Design review of a minibinder against barstar

The target was barstar, the bacterial inhibitor of barnase.

Target sequence: METENNFYPGADAENRTTSPTTPERRAPPVPTTRQEARELERLRYEHGTAFEVYLDHLWNGIETITDMEADFSNLHWASYERIEQFVDDFIESLGWADARDHALREWAIPNNILIFDRAAMLEQLRGDFEFHERGGEVHVFIK

Starting binder sequence: SRTKRLKKRGRKLLLVFGRRKLREVSSPESAARVYALYDAAVAAVNAIEDDDSEDDEEIIYSIIPNFIQKLSEIPIN

Structure prediction before any mutation:
């Protein structure tokens, strides 16, 4: 459970990262037992639209239904109403805003002179994350 | 719990930066170093007790920048 199955490169890395020009939809999972059917329904209900995005765009067709929750949980960063919220959240998560504020105080730089270029930041983050709009939200997953 | 949530976010940050570095490096030797650093950092996060102590956050946020710094020392050539 603690092992990051998406970190180690394999066939699925090529499947996820190489051709984003048209959204690909995978065949939906087909449960083979009543228990699997109930588990899939629970996952859809519990995680909502973000899990549907996972099934359509991230699931590689290999993980069993019992392994999907861990995989989804490991890859789903968060969902946001607007992508700008993701960028702000990411900067805060690394302490970069605090590091900048420390530098401003250290060098007596006035407020609002050194600001994050959020558009440039987002373009860099597109290399690390997938973004899928659905249901009025942006769902953010780790590549 | 708060510690569990922080550990989960931390593991996701390790994954993000580890995979970014893997995309940048071109030699199997450099890739092996990335894997070793990632495994060690994940093990360090997982070793933190889920006791919600105030020290847990400090420990997690020392692991992440240390990992990123060590990645930066691997040549990308």
């Amino acid at each position: 459970m603690e092992t990051e199955n998406n970190f180690y490169p394999g066939a699925d890395a090529e499947n996820r990262t190489t051709s984003p020009t048209t959204p690909e939809r995978r065949a939906p999972p087909v449960p083979t037992t009543r228990q699997e059917a109930r588990e899939l329904e629970r996952l859809r209900y519990e995680h909502g639209t973000a899990f549907e995005v996972y099934l359509d765009h991230l699931w590689n067709g290999i993980e069993t239904i019992t392994d999907m929750e861990a995989d989804f949980s490991n890859l789903h960063w968060a969902s946001y109403e607007r992508i700008e919220q993701f960028v702000d959240d990411f900067i805060e998560s690394l302490g970069w805003a605090d590091a900048r504020d420390h530098a401003l105080r250290e060098w007596a730089i006035p407020n609002n002179i050194l600001i994050f270029d959020r558009a440039a930041m987002l373009e860099q983050l597109r290399g690390d994350f997938e973004f899928h709009e659905r249901g009025g939200e942006v769902h953010v997953f780790i590549k | 719990s708060r510690t569990k949530r922080l550990k989960k976010r931390g593991r996701k940050l390790l994954l993000v930066f580890g995979r970014r570095k893997l995309r940048e490096v071109s030699s199997p030797e450099s890739a092996a170093r990335v894997y070793a650093l990632y495994d060690a950092a994940v093990a360090a996060v997982n070793a933190i007790e889920d006791d919600d102590s105030e020290d847990d956050e400090e420990i997690i946020y020392s692991i992440i920048p240390n990992f990123i710094q060590k990645l930066s020392e691997i040549p990308i050539n």

All structures and binding effects described here were predicted by computation, and none is an experimental finding.

Trial 1. With Lys12Tyr + Arg19Leu + Tyr35Met + Tyr38Phe, binding was predicted to be far poorer than for the starting design. Lys12 had hydrogen-bonded to the backbone of target Ser73 and His76, and Arg19 to that of target Asn6. Arg19 and both tyrosines, which sat on the binder's second helix, had also rested against target Phe7. The variant could not be placed reliably on the target. Disturbing both sites at once may have been too much, but no single replacement could be blamed.

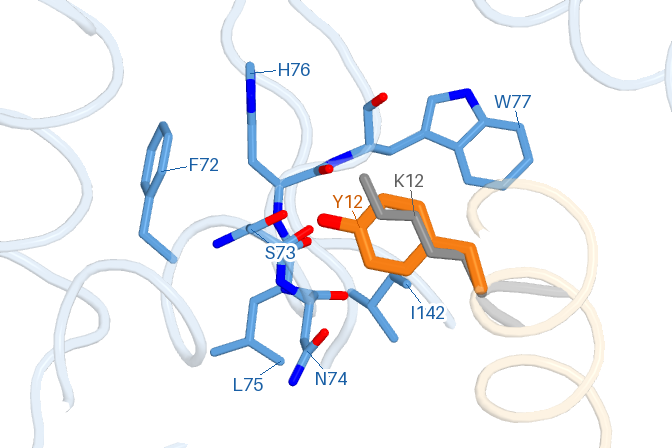
Lys12Tyr near target Ser73, His76 and Trp77, overlaid on the earlier pose, with the old side chain gray, the new one orange and target residues blue. Dashes in these pictures mark polar contacts in a single prediction; the discussion ignores those that don't recur across predictions.

Trial 2. The predicted affinity conferred by Lys12His + Val16Ser + Arg19Thr + Val42Ile trailed far behind that of the running best, still the starting design. No dependable complex emerged. On the first helix, Val16 had lain against target Asp128, Phe129 and Ile142, and serine offered less nonpolar surface. Histidine and threonine probably lacked the reach for the backbone hydrogen bonds of Lys12 and Arg19. Val42 had made no lasting contact.

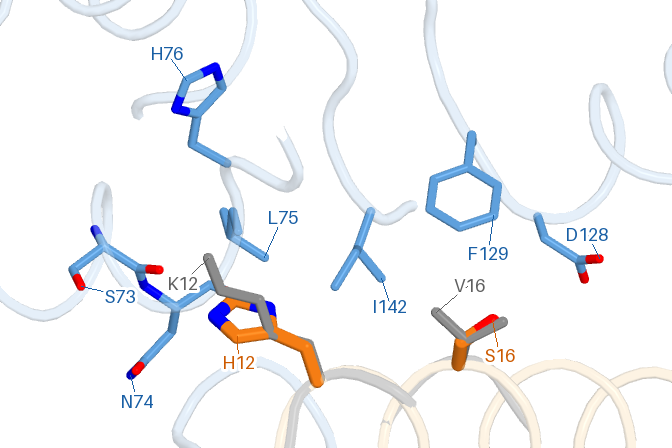
Lys12His and Val16Ser, overlaid on the earlier pose, with target Ser73, His76, Phe129 and Ile142.

Trial 3. For Glu57Lys + Tyr61Arg + Ile64Val + Asn66Asp, the computed consequence was a gain in binding, and this design became the running best. All four sat on the third helix. Tyr61 had grazed target Ser93, and Val64 brushed target Leu94 as isoleucine had, but the other new residues held no steady contact. Elsewhere, binder Arg9 settled against target Ser93 while binder Lys8 let go of target Ser73. Added positive charge may have suited the target's acidic surface, though the contacts did not explain the gain.

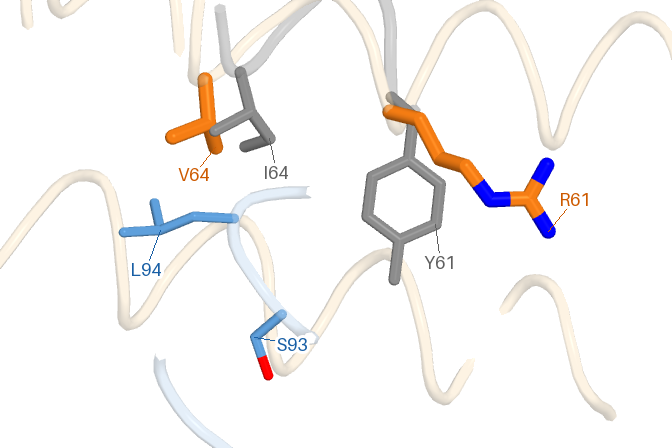
Tyr61Arg and Ile64Val with target Ser93 and Leu94.

Trial 4. Arg9Thr + Ala44Lys + Glu49Pro + Ile76Leu gave a binder predicted to hold about as strongly as the running best, and was not kept. Arg9 had lain against target Trp77, formed a salt bridge with Asp89 and hydrogen-bonded to Ser93. Threonine only skimmed Trp77 and Ser93, and the other positions stayed off the interface. The arginine's contacts therefore seemed dispensable.

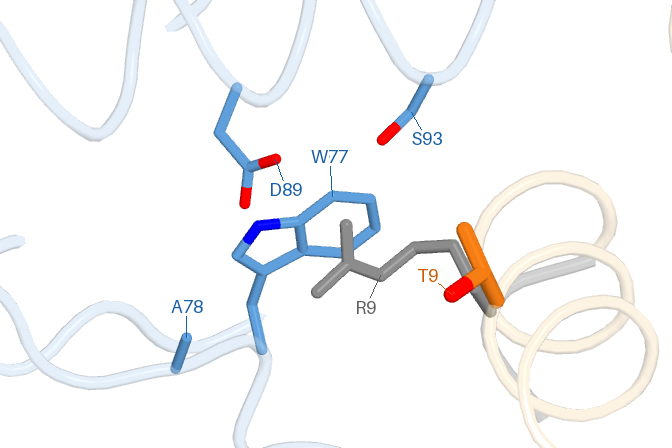
Arg9Thr with target Trp77, Asp89 and Ser93.

Trial 5. Arg9Pro + Leu13Gln + Leu15Phe + Gly18Asp probably made a much worse binder. Leu13 had packed among target Trp77, Phe90, Ser93 and Leu94, Leu15 against target Phe7 and Ile142, and Gly18 just within reach of Phe7. The model found no convincing pose. Proline could have disrupted the first helix, and the other replacements added polarity or bulk beside nonpolar target residues, but these effects could not be separated.

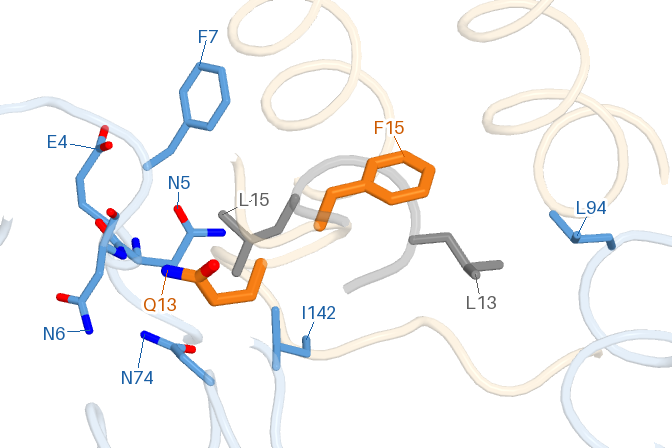
Leu15Phe and Leu13Gln, overlaid on the earlier pose, with target Phe7, Leu94 and Ile142.

Trial 6. With Arg9Leu + Arg11Met + Lys12Ser + Tyr35Asp, binding was expected to be far poorer, and the binder's placement was uncertain. The set removed three positive charges from the first helix, including Arg11 beside target Glu2. Serine was probably too short to replace Lys12 against target Trp77 and Ile142. Aspartate put a charge where the Tyr35 ring had covered target Phe7, Tyr8 and Pro9.

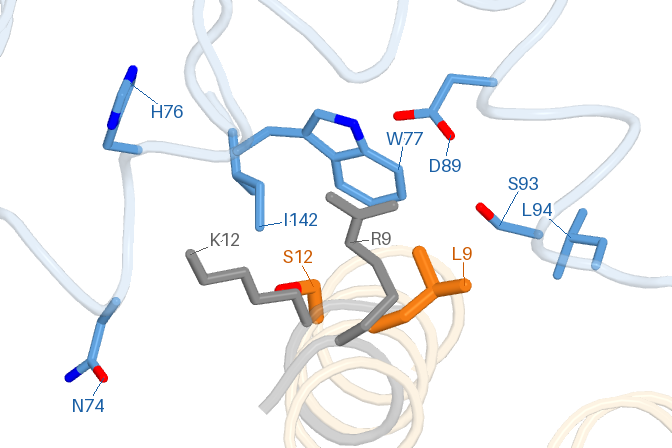
Lys12Ser and Arg9Leu with target His76, Trp77, Asp89 and Ser93.

Trial 7. The modelled affinity conferred by Lys4Ala + Ser53Asp roughly equalled that of the running best, which was retained. Neither position 4, early in the first helix, nor position 53, in a loop, engaged the target before or after. A modest loss of positive charge away from the interface appeared harmless.

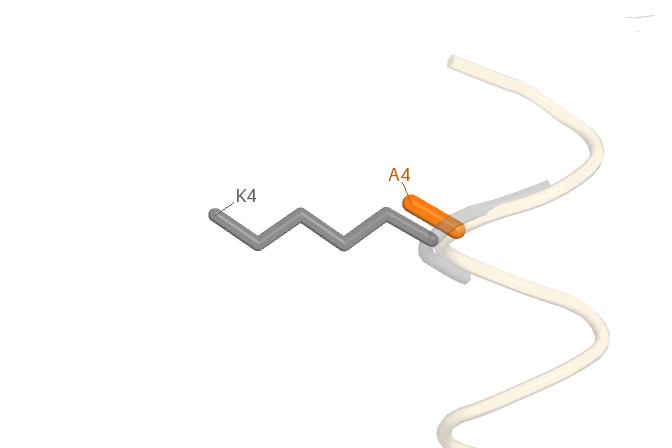
Lys4Ala, with no target residue near enough to draw.

Trial 8. For Lys8Arg + Arg9Leu + Leu15Lys + Phe17Lys, the predicted consequence was a large loss of binding, with no trustworthy pose. Lys8 had lacked a steady partner, whereas Leu15 had packed against target Phe7 and Ile142, and Phe17 against target Phe90 and Leu94. Burying lysine's charge against such residues is costly. That seemed a likelier cause than losing Arg9, which trial 4 had tolerated.

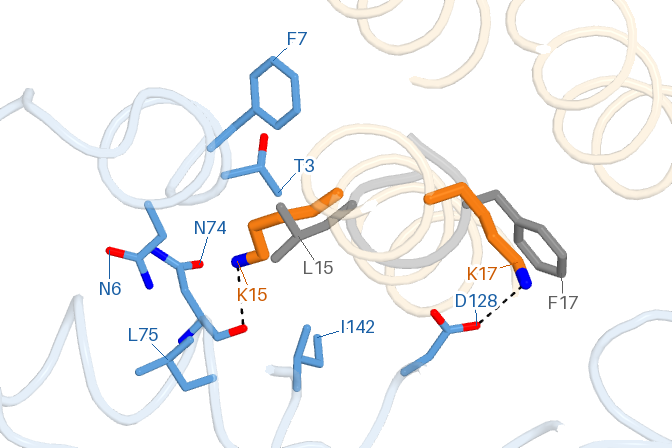
Leu15Lys and Phe17Lys with target Phe7, Asp128 and Ile142.

Trial 9. Leu6Glu + Glu58Gln was computed to bind about as strongly as the running best and was not adopted. These positions, on the first and third helices, had no regular partner in either design. Binder Lys8 gained a hydrogen bond to target Ser73, and binder Arg61 a salt bridge and backbone hydrogen bond with target Glu92. These peripheral additions brought no evident benefit.

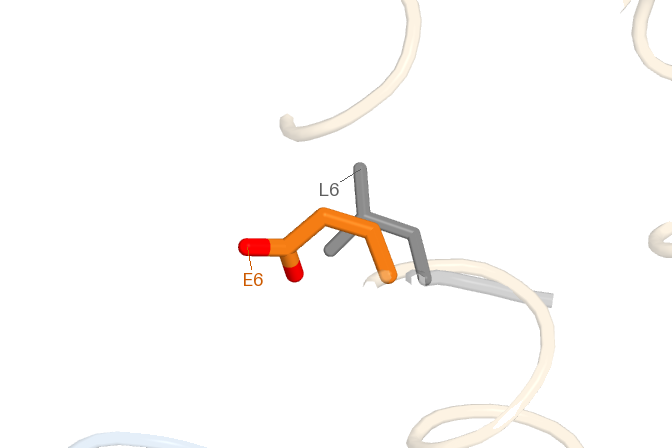
Leu6Glu, with no target residue close enough to show.

Trial 10. Arg9Phe + Val34Ala + Tyr38Glu + Val64Ala was probably a much worse binder. Phe9 spread over target Trp77, Phe90, Ser93 and Leu94, but the pose shifted and binder Leu13 lost its hold on all of these except Phe90. Glu38 gave up the tyrosine's packing against target Phe7 and its hydrogen bond to target Asn5. Ala34 lost a faint touch on Phe7, while Ala64 still grazed Leu94. The new ring may have displaced Leu13 just as the second helix lost its footing.

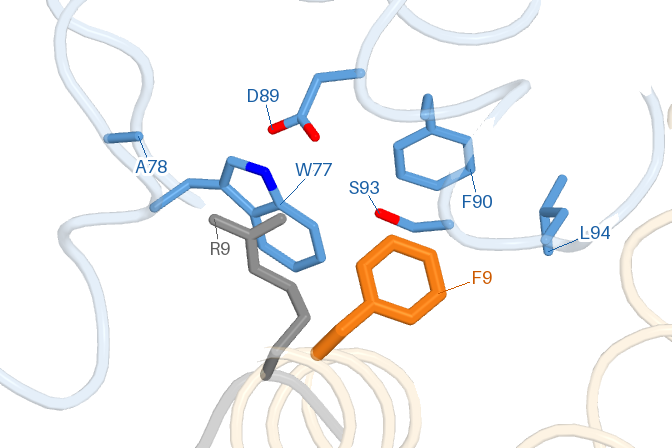
Arg9Phe with target Trp77, Phe90, Ser93 and Leu94.

Trial 11. With Arg9Glu + Arg20Ser, binding was predicted to be poorer. Glu9 made no lasting contact where arginine had paired with target Asp89. Ser20 hydrogen-bonded to target Asp128 but lacked the arginine's salt bridge to it and its packing against target Gln124. A new salt bridge from binder Arg61 to target Asp98 did not compensate. Since threonine had been acceptable at position 9, repulsion from Asp89 or the loss of Arg20 was the more plausible cause.

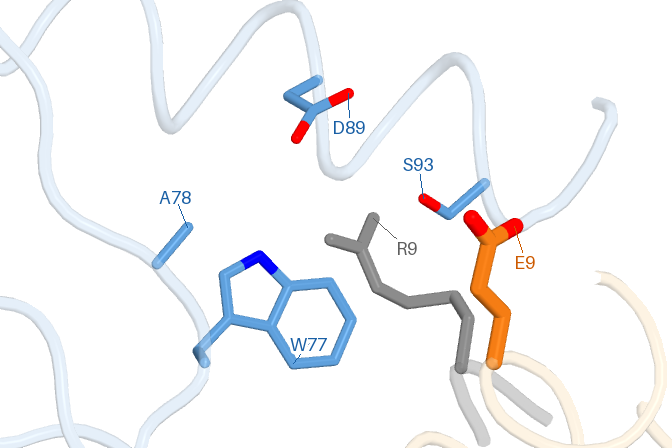
Arg9Glu with target Trp77, Asp89 and Ser93.

Trial 12. The predicted affinity conferred by Ser62Lys + Pro65Ala exceeded that of the running best, and both replacements were carried forward. Neither third-helix position held a target contact before or after. Binder Lys8, however, regained its hydrogen bond and packing with target Ser73, and binder Arg11 formed a salt bridge with target Glu2. Removing a proline may have steadied the helix, and lysine added positive charge, but any such effect was indirect and neither was tested alone.

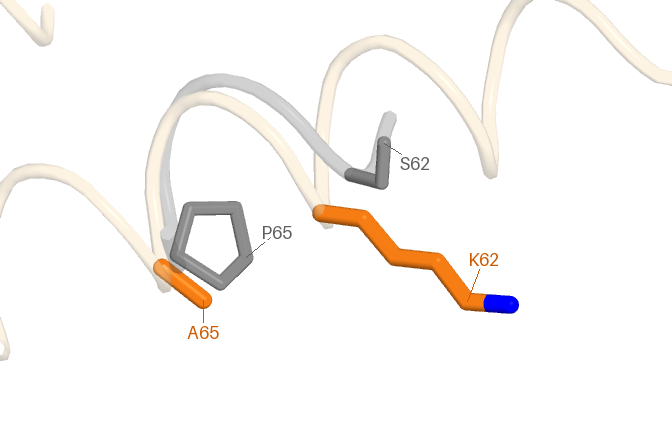
Pro65Ala and Ser62Lys, with no target residue near enough to draw.

Trial 13. For Lys12Met + Leu13Ile, the computed consequence was no real difference, so the running best stood. Met12 lost the lysine's backbone hydrogen bonds but packed against target Leu75, Trp77 and Ile142. Binder Lys8 took over those bonds to target Ser73 and His76, while binder Arg9 left target Ser93. Ile13 kept all of the leucine's partners. A long, flexible side chain seemed sufficient at position 12, at least with a neighbor supplying the hydrogen bonds.

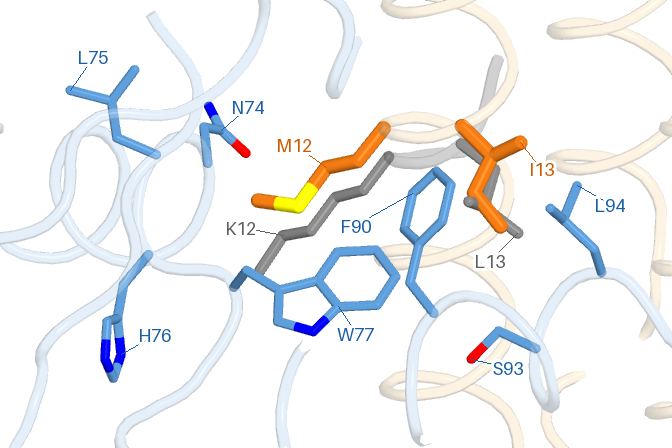
Lys12Met and Leu13Ile with target Leu75, Trp77, Phe90 and Leu94.

Trial 14. Arg9Gln + Arg11His + Lys12Asn + Leu15Gln was predicted to bind more weakly than the running best. Gln9 retained only packing against target Ser93, and His11 lost the salt bridge to target Glu2. Asn12 still met target Trp77 and Ile142, without the backbone hydrogen bonds. Gln15 kept the leucine's partners and added a hydrogen bond to the backbone of target Asn74. Losing three positive charges and making position 15 polar may together have outweighed that bond.

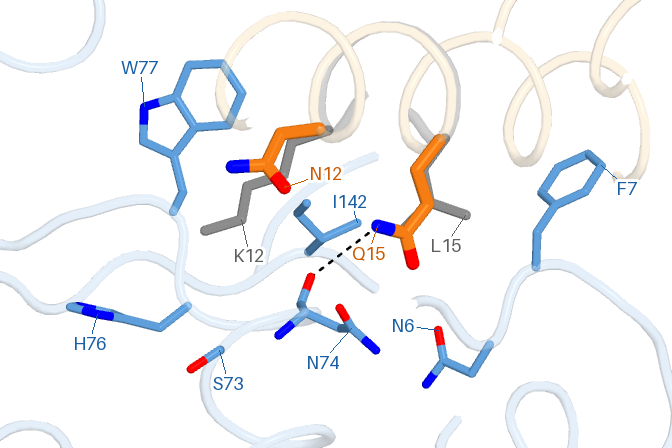
Lys12Asn and Leu15Gln with target Phe7, Asn74, Trp77 and Ile142.

Trial 15. Phe17His + Asn46Ala was probably a worse binder. Histidine made only glancing contact with target Phe90 and Leu94, where phenylalanine had packed, and binder Arg20 slipped off target Gln124. Asn46, on the second helix, had merely brushed target Met1, and alanine did not reach it. The smaller, more polar ring at position 17 was thus the likelier cause.

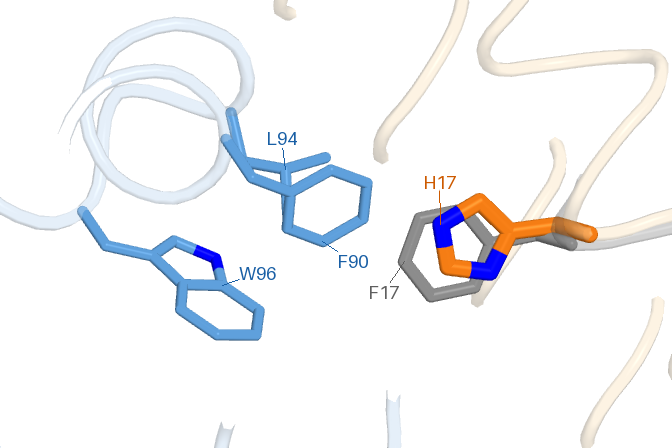
Phe17His with target Phe90, Leu94 and Trp96.

Trial 16. With Leu13Ala + Arg19Lys, binding was expected to be comparable, and the running best was unchanged. Lys19 did much the same job as arginine, lying against target Phe7 and hydrogen-bonding to target Asn6 and the Lys143 backbone. Ala13 lost nearly all the leucine's packing, keeping a light touch on target Trp77. New contacts may have compensated: binder Phe17 reached target Trp96, binder Tyr38 reached target Tyr8, and binder Arg61 bonded to the target Ser93 backbone.

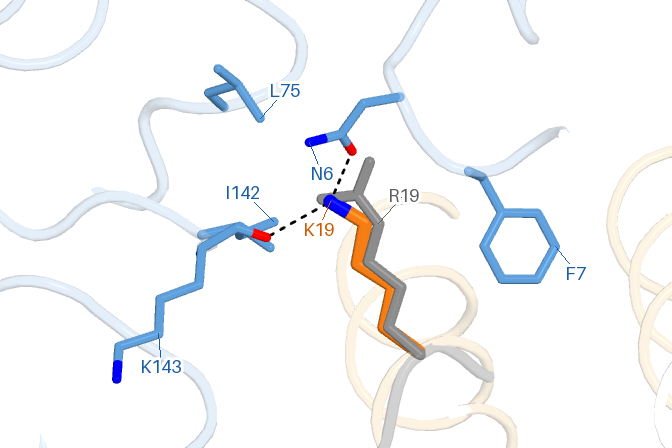
Arg19Lys with target Asn6, Phe7 and Lys143.

Trial 17. The modelled affinity conferred by Leu13Tyr + Phe17Lys + Val34Ala + Asp39Glu fell far short of that of the running best. The pose moved, and Tyr13 met target Phe90 and Leu94 but not Trp77. Lys17 and Ala34 held no contact, and Glu39 lost the aspartate's hydrogen bond and packing with target Tyr8. Binder Lys8 and Arg9 also lost their hydrogen bonds to the target. Although the causes were entangled, this again suggested that position 17 needed a nonpolar side chain.

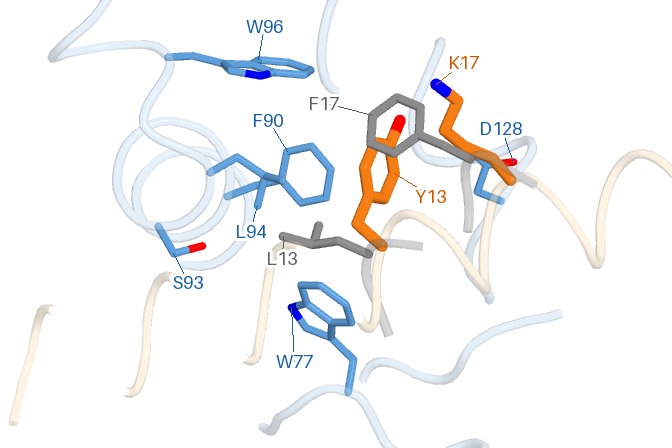
Leu13Tyr and Phe17Lys with target Trp77, Phe90 and Leu94.

Trial 18. For Arg9Thr + Glu54Pro, the predicted consequence was no appreciable change, and the pair was not kept. Thr9 packed against target Trp77 without the arginine's bonds to Asp89 and Ser93, and loop position 54 remained clear of the target. As in trial 4, a small neutral residue appeared adequate at position 9.

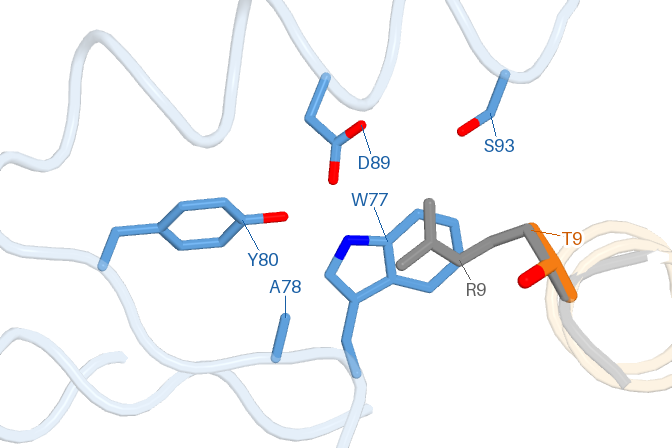
Arg9Thr with target Trp77, Asp89 and Ser93.

Trial 19. Glu54Asp + Lys57Glu was computed to bind about as strongly as the running best, which stayed in place. Position 54 again made no contact. Lys57 had by now formed a salt bridge with target Glu92, and glutamate put a like charge there instead. Binder Arg11 also lost its bridge to target Glu2. These pairings evidently mattered little, which argued against crediting Lys57 alone for the gain in trial 3.

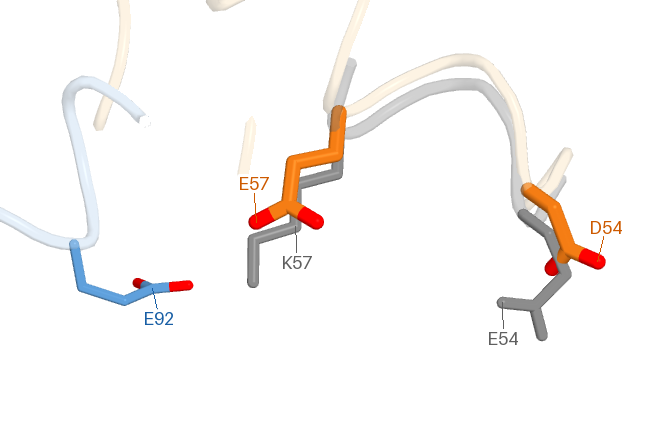
Lys57Glu and Glu54Asp with target Glu92.

The best design overall came from trial 12 and carried Glu57Lys + Tyr61Arg + Ser62Lys + Ile64Val + Pro65Ala + Asn66Asp, all on the third helix. It was predicted to bind far better than the starting design, with a confidently modelled interface.

Final binder sequence: SRTKRLKKRGRKLLLVFGRRKLREVSSPESAARVYALYDAAVAAVNAIEDDDSEDDKEIIRKIVADFIQKLSEIPIN

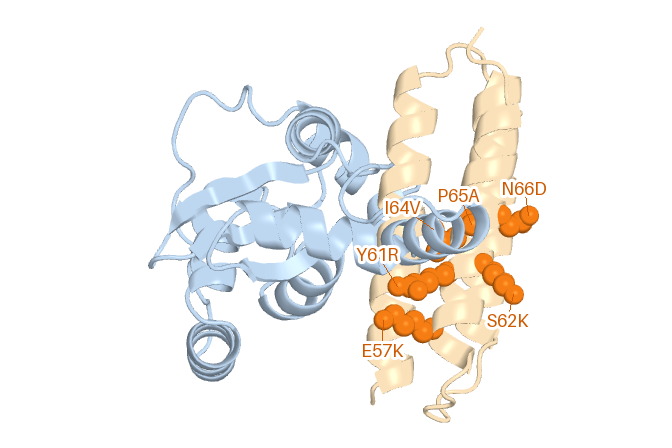
The whole final complex, with the target pale blue, the binder pale orange and the side chains that differ from the start as orange spheres.

The predictions favored preserving the binder's first helix, which carried most of the interface, though most of the evidence came from combined replacements. Its nonpolar face needed hydrophobic side chains: Phe17 against target Phe90 and Leu94, Leu15 against target Phe7 and Ile142, and Val16 against target Phe129 and Ile142. Position 13 accepted leucine, isoleucine or alanine. Long side chains suited position 12 (lysine or methionine) and position 19 (arginine or lysine), near exposed target backbone. Binder Arg20 and Arg23 supplied positive charge to target Asp128, while position 9 managed with arginine or threonine.

On the second helix, the models favored keeping Tyr35 and Tyr38 against target Phe7, and Asp39 beside target Tyr8. The third helix did best without Pro65 and with more positive charge, including Arg61 near target Glu92 and Asp98, although extra salt bridges did not reliably improve predicted binding.

The features to avoid were those seen in designs predicted to bind more weakly: polar or charged residues at binder positions 15 to 17, short side chains at 12 or 19, bulky rings at 9, 12 or 13, proline within the first helix, and acidic residues at 9, 35 or 38.